# Mutating a nanobody against the methyltransferase TehB

Target sequence: MPQDPFATLEKYSESPLFDQDSIPEALQRDHNTKPGVWGKICVSEGELIYLRDDRPAMIVTPEAPSIIYPQELHSVHPRGRVTFKVEFYRSKNPGDWA

Starting nanobody (VHH) sequence: EVQLVESGGGLVQAGGSLRLSCAASGSIAGVIIVGWYRQAPGKQRVVVASIDRGGIITYSNSVKGRFTISRDNAKNTVYLQMNSLKPEDTAVYYCWLLDDDRTFYWGQGTQVTVSS

The two are predicted to dock like this:
Amino acid sequence: MPQDPFATLEKYSESPLFDQDSIPEALQRDHNTKPGVWGKICVSEGELIYLRDDRPAMIVTPEAPSIIYPQELHSVHPRGRVTFKVEFYRSKNPGDWA
Amino acid sequence: EVQLVESGGGLVQAGGSLRLSCAASGSIAGVIIVGWYRQAPGKQRVVVASIDRGGIITYSNSVKGRFTISRDNAKNTVYLQMNSLKPEDTAVYYCWLLDDDRTFYWGQGTQVTVSS
């Protein structure tokens, strides 16, 4: 079983809430995070399509948040009415920060 | 690290207008996205408007046609022109940006209160 990648991480930031109308276009094109920066896509209502080149497409729901891996290209796309945010995590040890 | 400082909030009657400003401590010309979000008492932080590096602007449905986001890269400043204000627009307004490293930064906010 793979280890929980968040076991050694702390949440340090989060986005505001986006919806199907307010999501910036830039998030709907391929983008990534910097080294050492992990994300968690948290849907509070509805569904979000989460795309990555080397992985099957995912539907993110309130019951099933998804992981953004450091430096991994991805995009997100509303599937109808949706509300979501992204939480950001990094190493608890400041010496590991990029 | 970017500092963002919002200003221009205040008390205004319904139907009125306000213009918010957000001064950045560094260049905003290269950032991926700049925008505004708001937080009403007891509610979550919700995005109202954004403008990306390519100039594409997005608004939440609740503010379309009433609010206009703009930027002045020479002054490192982002603006939000708010017209036809409603009591439902009462909130603390924050500017935010997404930098080239894909990290979100947030300001300290400016209060907007719209009386009926």

The target was TehB, a putative S-adenosyl-L-methionine-dependent methyltransferase from Alphaproteobacteria, possibly represented here by a single domain. Residues are numbered sequentially along each chain, not by an antibody scheme. All structures and outcomes below came from computation, and none was measured.

The site ran along the target's strand and loop residues from Y12 to P24, through a short helix at E25 to L27, and on to R29, the loop around K34, and F88. In the starting model, the nanobody's framework residues R45 and V47 formed backbone hydrogen bonds with target L17. CDR1 and CDR2 lay by the helix, while CDR3 reached the target's F18, F88 and K34. Every mutation was made in the nanobody, on the running best.

## Round 1: F104H

F104H was predicted to be severely damaging. The CDR3 phenylalanine had rested against target S15, F18 and F88, and with histidine no reliable binding pose emerged. The smaller, more polar ring was probably a poor partner for the target's two phenylalanines.

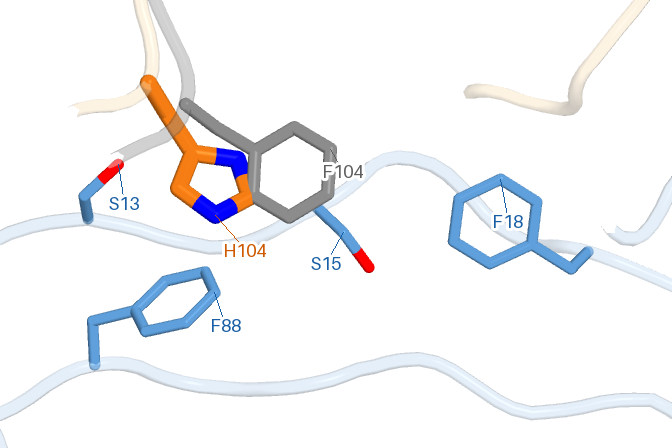
F104H overlaid on the earlier pose near target S15, F18 and F88, with the old side chain gray, the new one orange and target residues blue. Only one of the repeated predictions is pictured each time, with dashes for its possible hydrogen bonds; the text goes by what most predictions agree on, which may be fewer bonds.

## Round 2: F104Y

Tyrosine at the same position, F104Y, was predicted to be advantageous. Y104 kept the contacts with target S15 and F88, added E14 and P16, and made a backbone hydrogen bond to S13, although F18 dropped out of its contacts. Tyrosine preserves the six-membered ring and adds a hydroxyl, which plausibly suited a patch of mixed aromatic and polar character. This design became the running best.

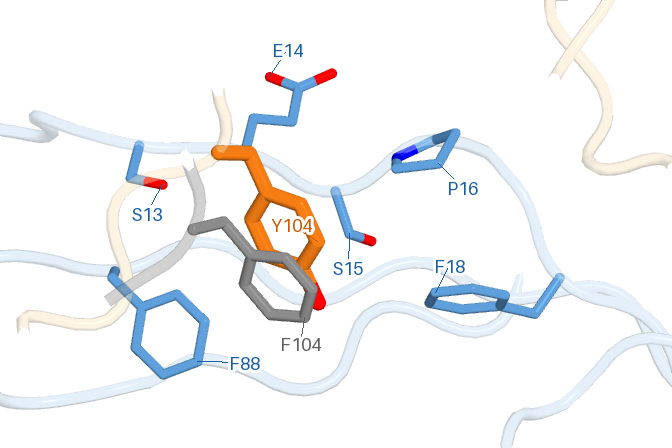
F104Y among target residues S13 to P16, F18 and F88.

## Round 3: D52T

D52T proved severely damaging in the prediction. D52, in CDR2, had touched target A26 and formed a salt bridge with R29, whereas the threonine variant could not be placed with confidence. Losing the charge and introducing a branched side chain may both have contributed.

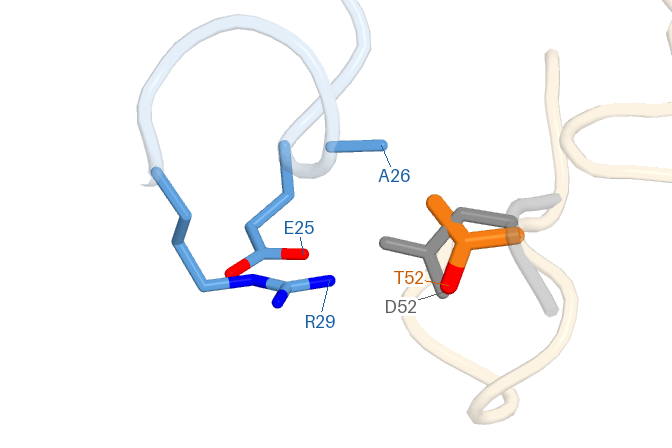
D52T beside target E25, A26 and R29.

## Round 4: S50R/D52E

The CDR2 pair S50R/D52E was also predicted to be very damaging, and it yielded no dependable pose. S50 had only grazed target S22 and P24, so arginine may have lacked room. Glutamate kept the charge that had paired with target R29 but held it farther out. The two effects could not be separated.

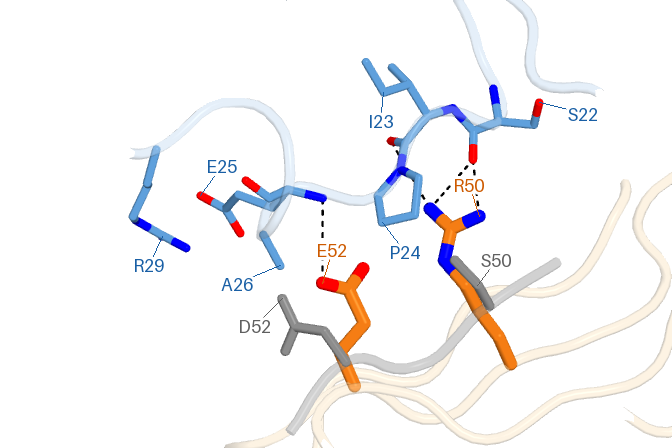
S50R/D52E facing target S22 to A26 and R29.

## Round 5: T58L

A strongly damaging effect was predicted for T58L. The CDR2 threonine had lain against target S22, and leucine left the complex without a credible arrangement. A larger, nonpolar side chain probably fitted badly against this small polar residue.

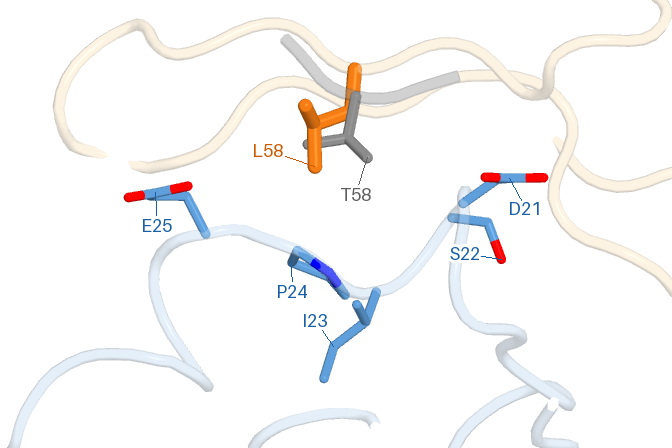
T58L next to target D21 to E25.

## Round 6: D52Y/Y59S

Together, D52Y/Y59S were predicted to be severely damaging. Tyrosine replaced the partner of target R29 with a bulky neutral ring, while serine shortened a CDR2 residue that had only brushed target D21 and S22. No trustworthy pose resulted, and either mutation could have been responsible.

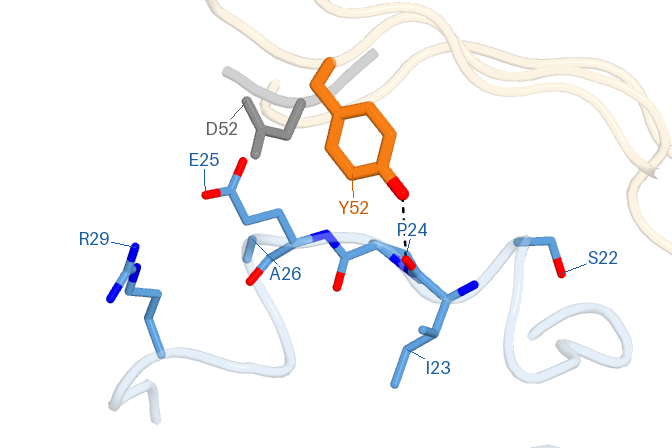
D52Y near target S22 to A26 and R29.

## Round 7: R102P

R102P was predicted to be highly advantageous. In CDR3, R102 had hydrogen-bonded to target S13 and N32 and leaned on F88. Proline kept the F88 contact, added T33 and made a backbone hydrogen bond to target Y12, a partner that the nanobody's D101 gave up.

D101 instead paired backbone to backbone with target K34, D100 gained a salt bridge to that lysine, and CDR1's I33 reached target L27. Proline restricts the backbone, so it may have held CDR3 in a shape that fitted this surface. The design became the running best.

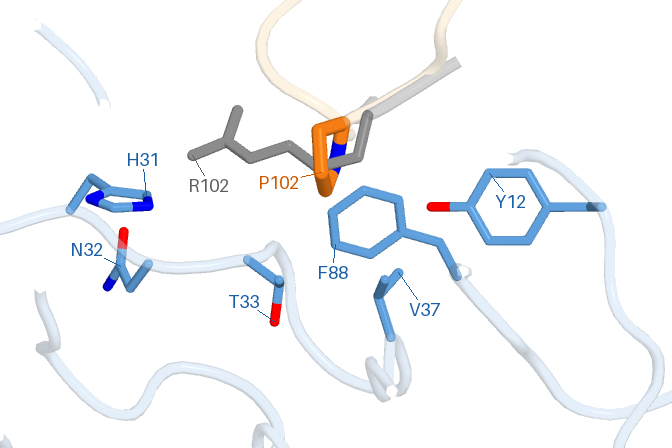
R102P among target Y12, H31, N32, T33, V37 and F88.

## Round 8: P102I/Y104H

The prediction for P102I/Y104H was severely damaging. The pose shifted, and I102 met target L27 and H31 instead of Y12, T33 and F88. H104 still touched target S15, F18 and F88, but lacked tyrosine's S13 hydrogen bond and its E14 and P16 contacts. Despite some new contacts elsewhere, the backbone bond between framework R45 and target L17 was lost. Histidine alone had already fared badly, so isoleucine's share was unclear.

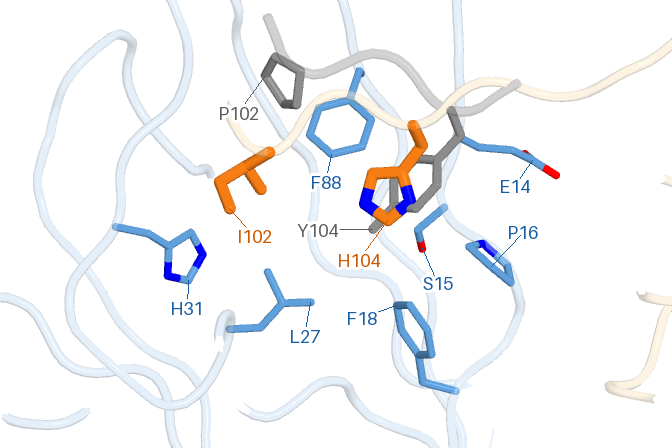
P102I/Y104H with target E14 to P16, F18, L27, H31 and F88.

## Round 9: Y104R

Y104R was predicted to be damaging. Arginine abandoned tyrosine's contacts, which by now included target F18 again, and lay near the like charge of target R90. The nanobody's D101 lost its bonds to target K34, and P102 its bond to Y12. New contacts, including a salt bridge from framework R45 to target E14, apparently did not compensate for the missing ring.

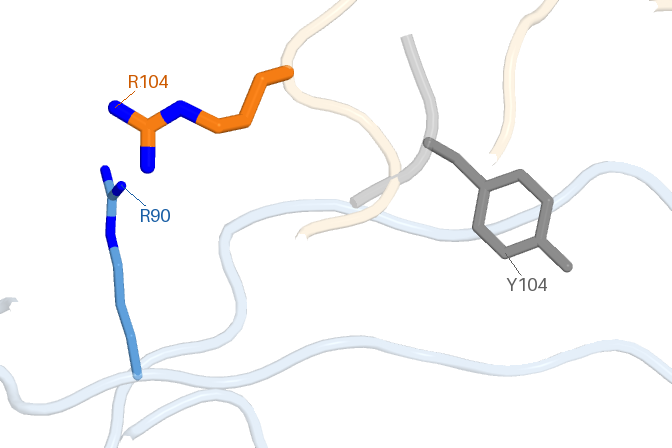
Y104R near target R90, with the old nanobody overlaid on the new pose.

## Round 10: T58I

Isoleucine at position 58, T58I, was damaging in the model. It touched target S22 as threonine had, but the backbone bond between the nanobody's R45 and target L17 disappeared. Isoleucine shares threonine's branching, so this result and T58L pointed to added bulk or the lost hydroxyl as the likely cause.

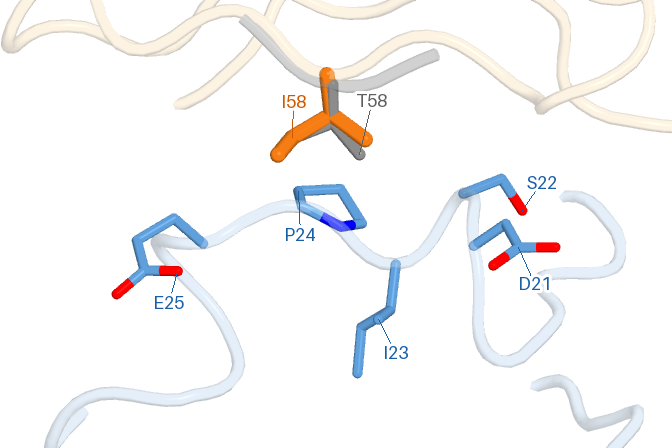
T58I beside target D21 to E25.

## Round 11: D52G

Removing a side chain with D52G was predicted to be damaging. Glycine made no lasting contact, forfeiting target A26 and the R29 salt bridge. The penalty was smaller than for threonine in an earlier background, which suggested that fit mattered here as well as charge.

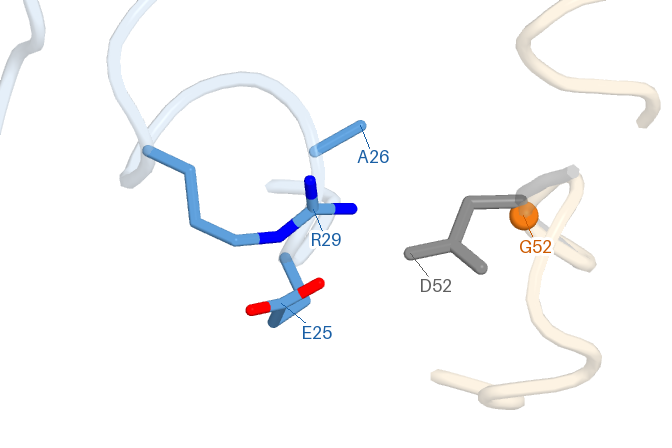
D52G opposite target E25, A26 and R29.

## Round 12: Y104Q

Y104Q was predicted to be very damaging, and no convincing pose was found. Glutamine can form hydrogen bonds, but it presumably could not replace the broad ring that had covered target P16, F18 and F88.

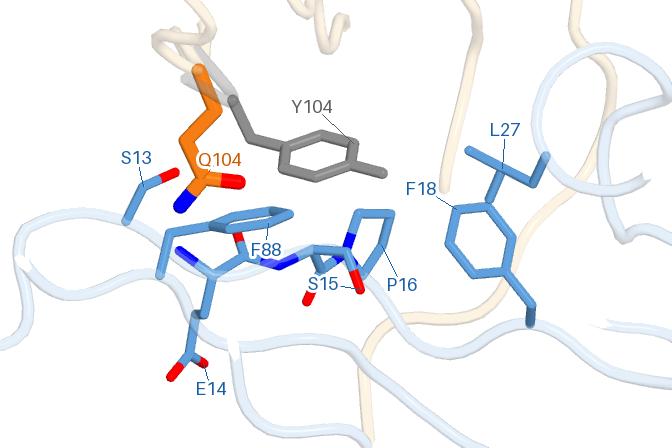
Y104Q overlaid on the earlier pose near target S13 to P16, F18, L27 and F88.

## Round 13: Y104N

The shorter amide, Y104N, likewise came out as severely damaging in the prediction. Asparagine touched only target S13. The nanobody's D100 took over the backbone pairing with target K34 from D101, and P102 left target T33. As with arginine, removing the ring seemed to disturb the neighboring CDR3 contacts.

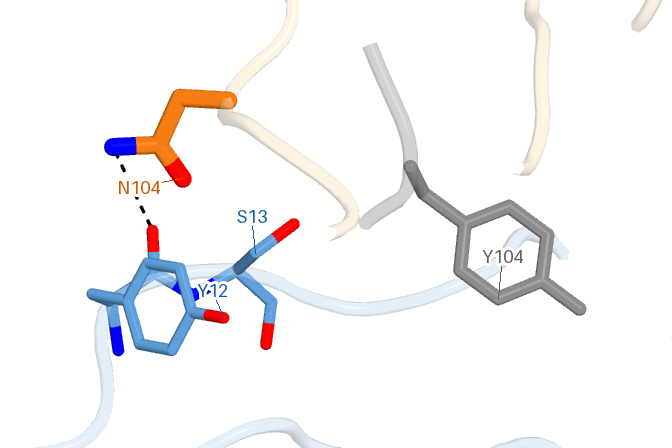
Y104N near target Y12 and S13, with the old nanobody overlaid on the new pose.

## Round 14: T103M

For T103M, the predicted effect was damaging. Both side chains at this CDR3 position rested on target Y12, but with methionine, D101 lost its salt bridge to target K34 and Y104 its contact with target F18. The longer, more flexible residue may have unsettled its neighbors.

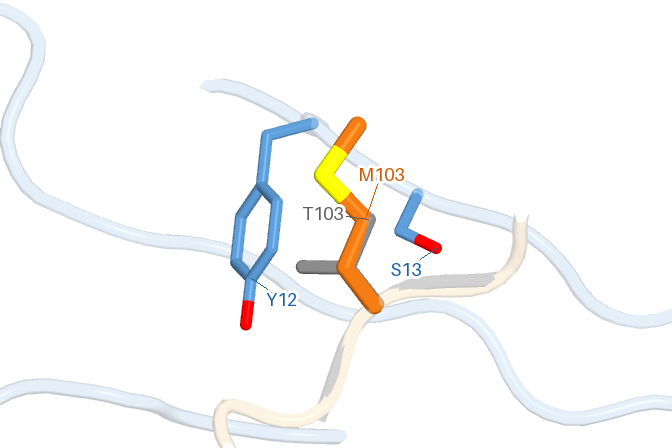
T103M against target Y12 and S13.

## Round 15: I57T/D101R

I57T/D101R was predicted to be advantageous. Position 57, in CDR2, made no persistent target contact with either residue. R101 gave up aspartate's salt bridge to target K34 but kept the backbone pairing and lay against Y12 and K34, while the nanobody's I33 lost target L27. Arginine's long side chain may have offered useful packing despite the nearby positive charge, but neither mutation was tested alone. Both entered the running best.

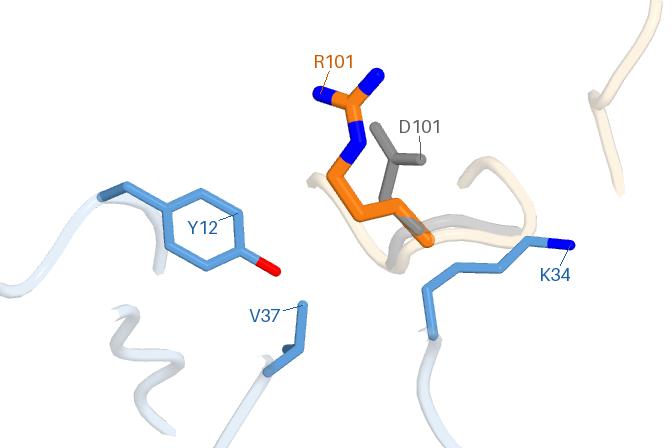
D101R with target Y12, K34 and V37.

## Round 16: D100N

D100N was predicted to be tolerated, with essentially no change. The CDR3 aspartate had formed a salt bridge with target K34, whereas asparagine only skimmed N32 and K34. That charge pair evidently contributed little. The running best kept D100.

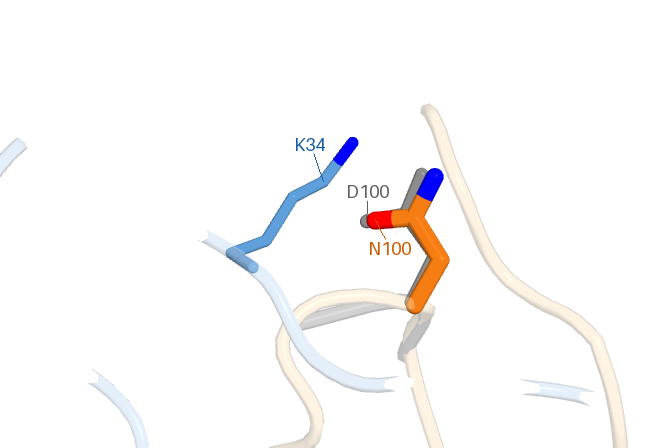
D100N beside target K34.

## Round 17: P102N/Y104R

Combining P102N/Y104R was severely damaging in the prediction and gave no reliable pose. It removed both the proline lying on target T33 and F88 and the tyrosine ring beside it. Y104R alone had cost less, hinting that proline mattered too, although the background had since changed.

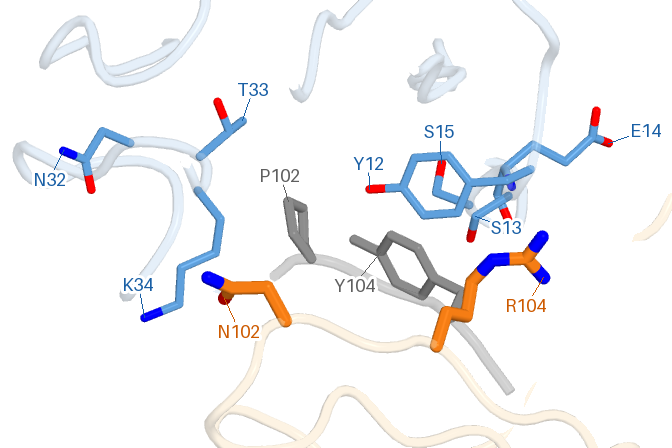
P102N/Y104R overlaid on the earlier pose near target Y12 to S15 and N32 to K34.

## Round 18: I33Y/Y59D

I33Y/Y59D was predicted to be strongly damaging. In CDR1, Y33 kept isoleucine's contacts with target P24 and A26 and added hydrogen bonds to the backbone of E25 and A26. D59 placed a negative charge near target D21, which it scarcely touched. Elsewhere, the nanobody's V47 lost its backbone bond to target L17, I56 left target E25, and W96 left target P16. Either the larger ring or charge repulsion might have displaced the nanobody.

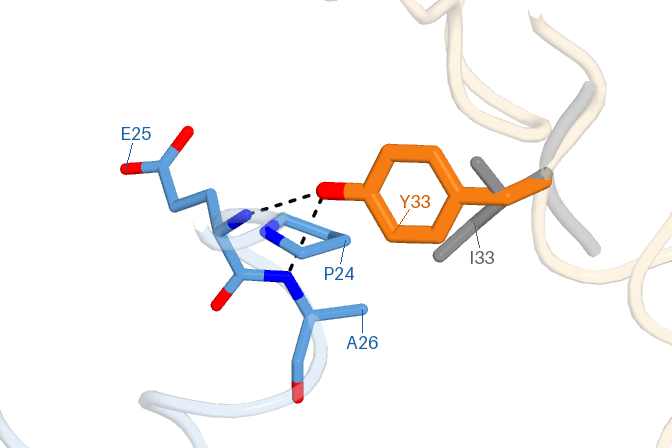
I33Y against target P24, E25 and A26.

## The final design and what the target favors

The best design overall carried I57T/D101R/R102P/F104Y. It was predicted to bind far better than the starting nanobody, with a confidently modelled interface.

Final sequence: EVQLVESGGGLVQAGGSLRLSCAASGSIAGVIIVGWYRQAPGKQRVVVASIDRGGITTYSNSVKGRFTISRDNAKNTVYLQMNSLKPEDTAVYYCWLLDDRPTYYWGQGTQVTVSS

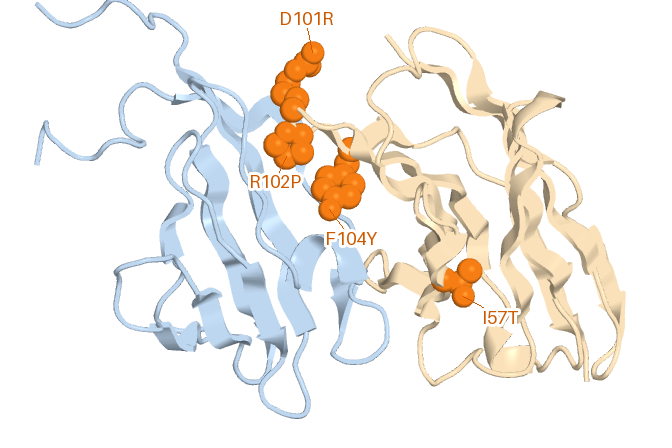
The final complex, with the target pale blue, the nanobody pale orange and the side chains that differ from the start as orange spheres.

The predictions favored a six-membered aromatic ring at nanobody position 104, preferably tyrosine, covering target E14 to P16, F18 and F88. They favored proline at 102, against target T33 and F88, and threonine over methionine at 103. Arginine at 101 suited target Y12 and K34, at least alongside T57, while 100 accepted aspartate or asparagine.

Outside CDR3, the models preferred a small polar threonine at 58 and aspartate at 52, although the latter's salt bridge to target R29 was not among the final contacts. The framework's R45 and V47 paired with the backbone of target L17, and Y37, W96 and W106 lay on target P16. These positions were never mutated, but several damaging variants lost one of the L17 bonds.

The predictions argued against histidine, amides or arginine at 104, larger hydrophobic residues at 58, and new local contacts gained at the expense of that backbone pairing.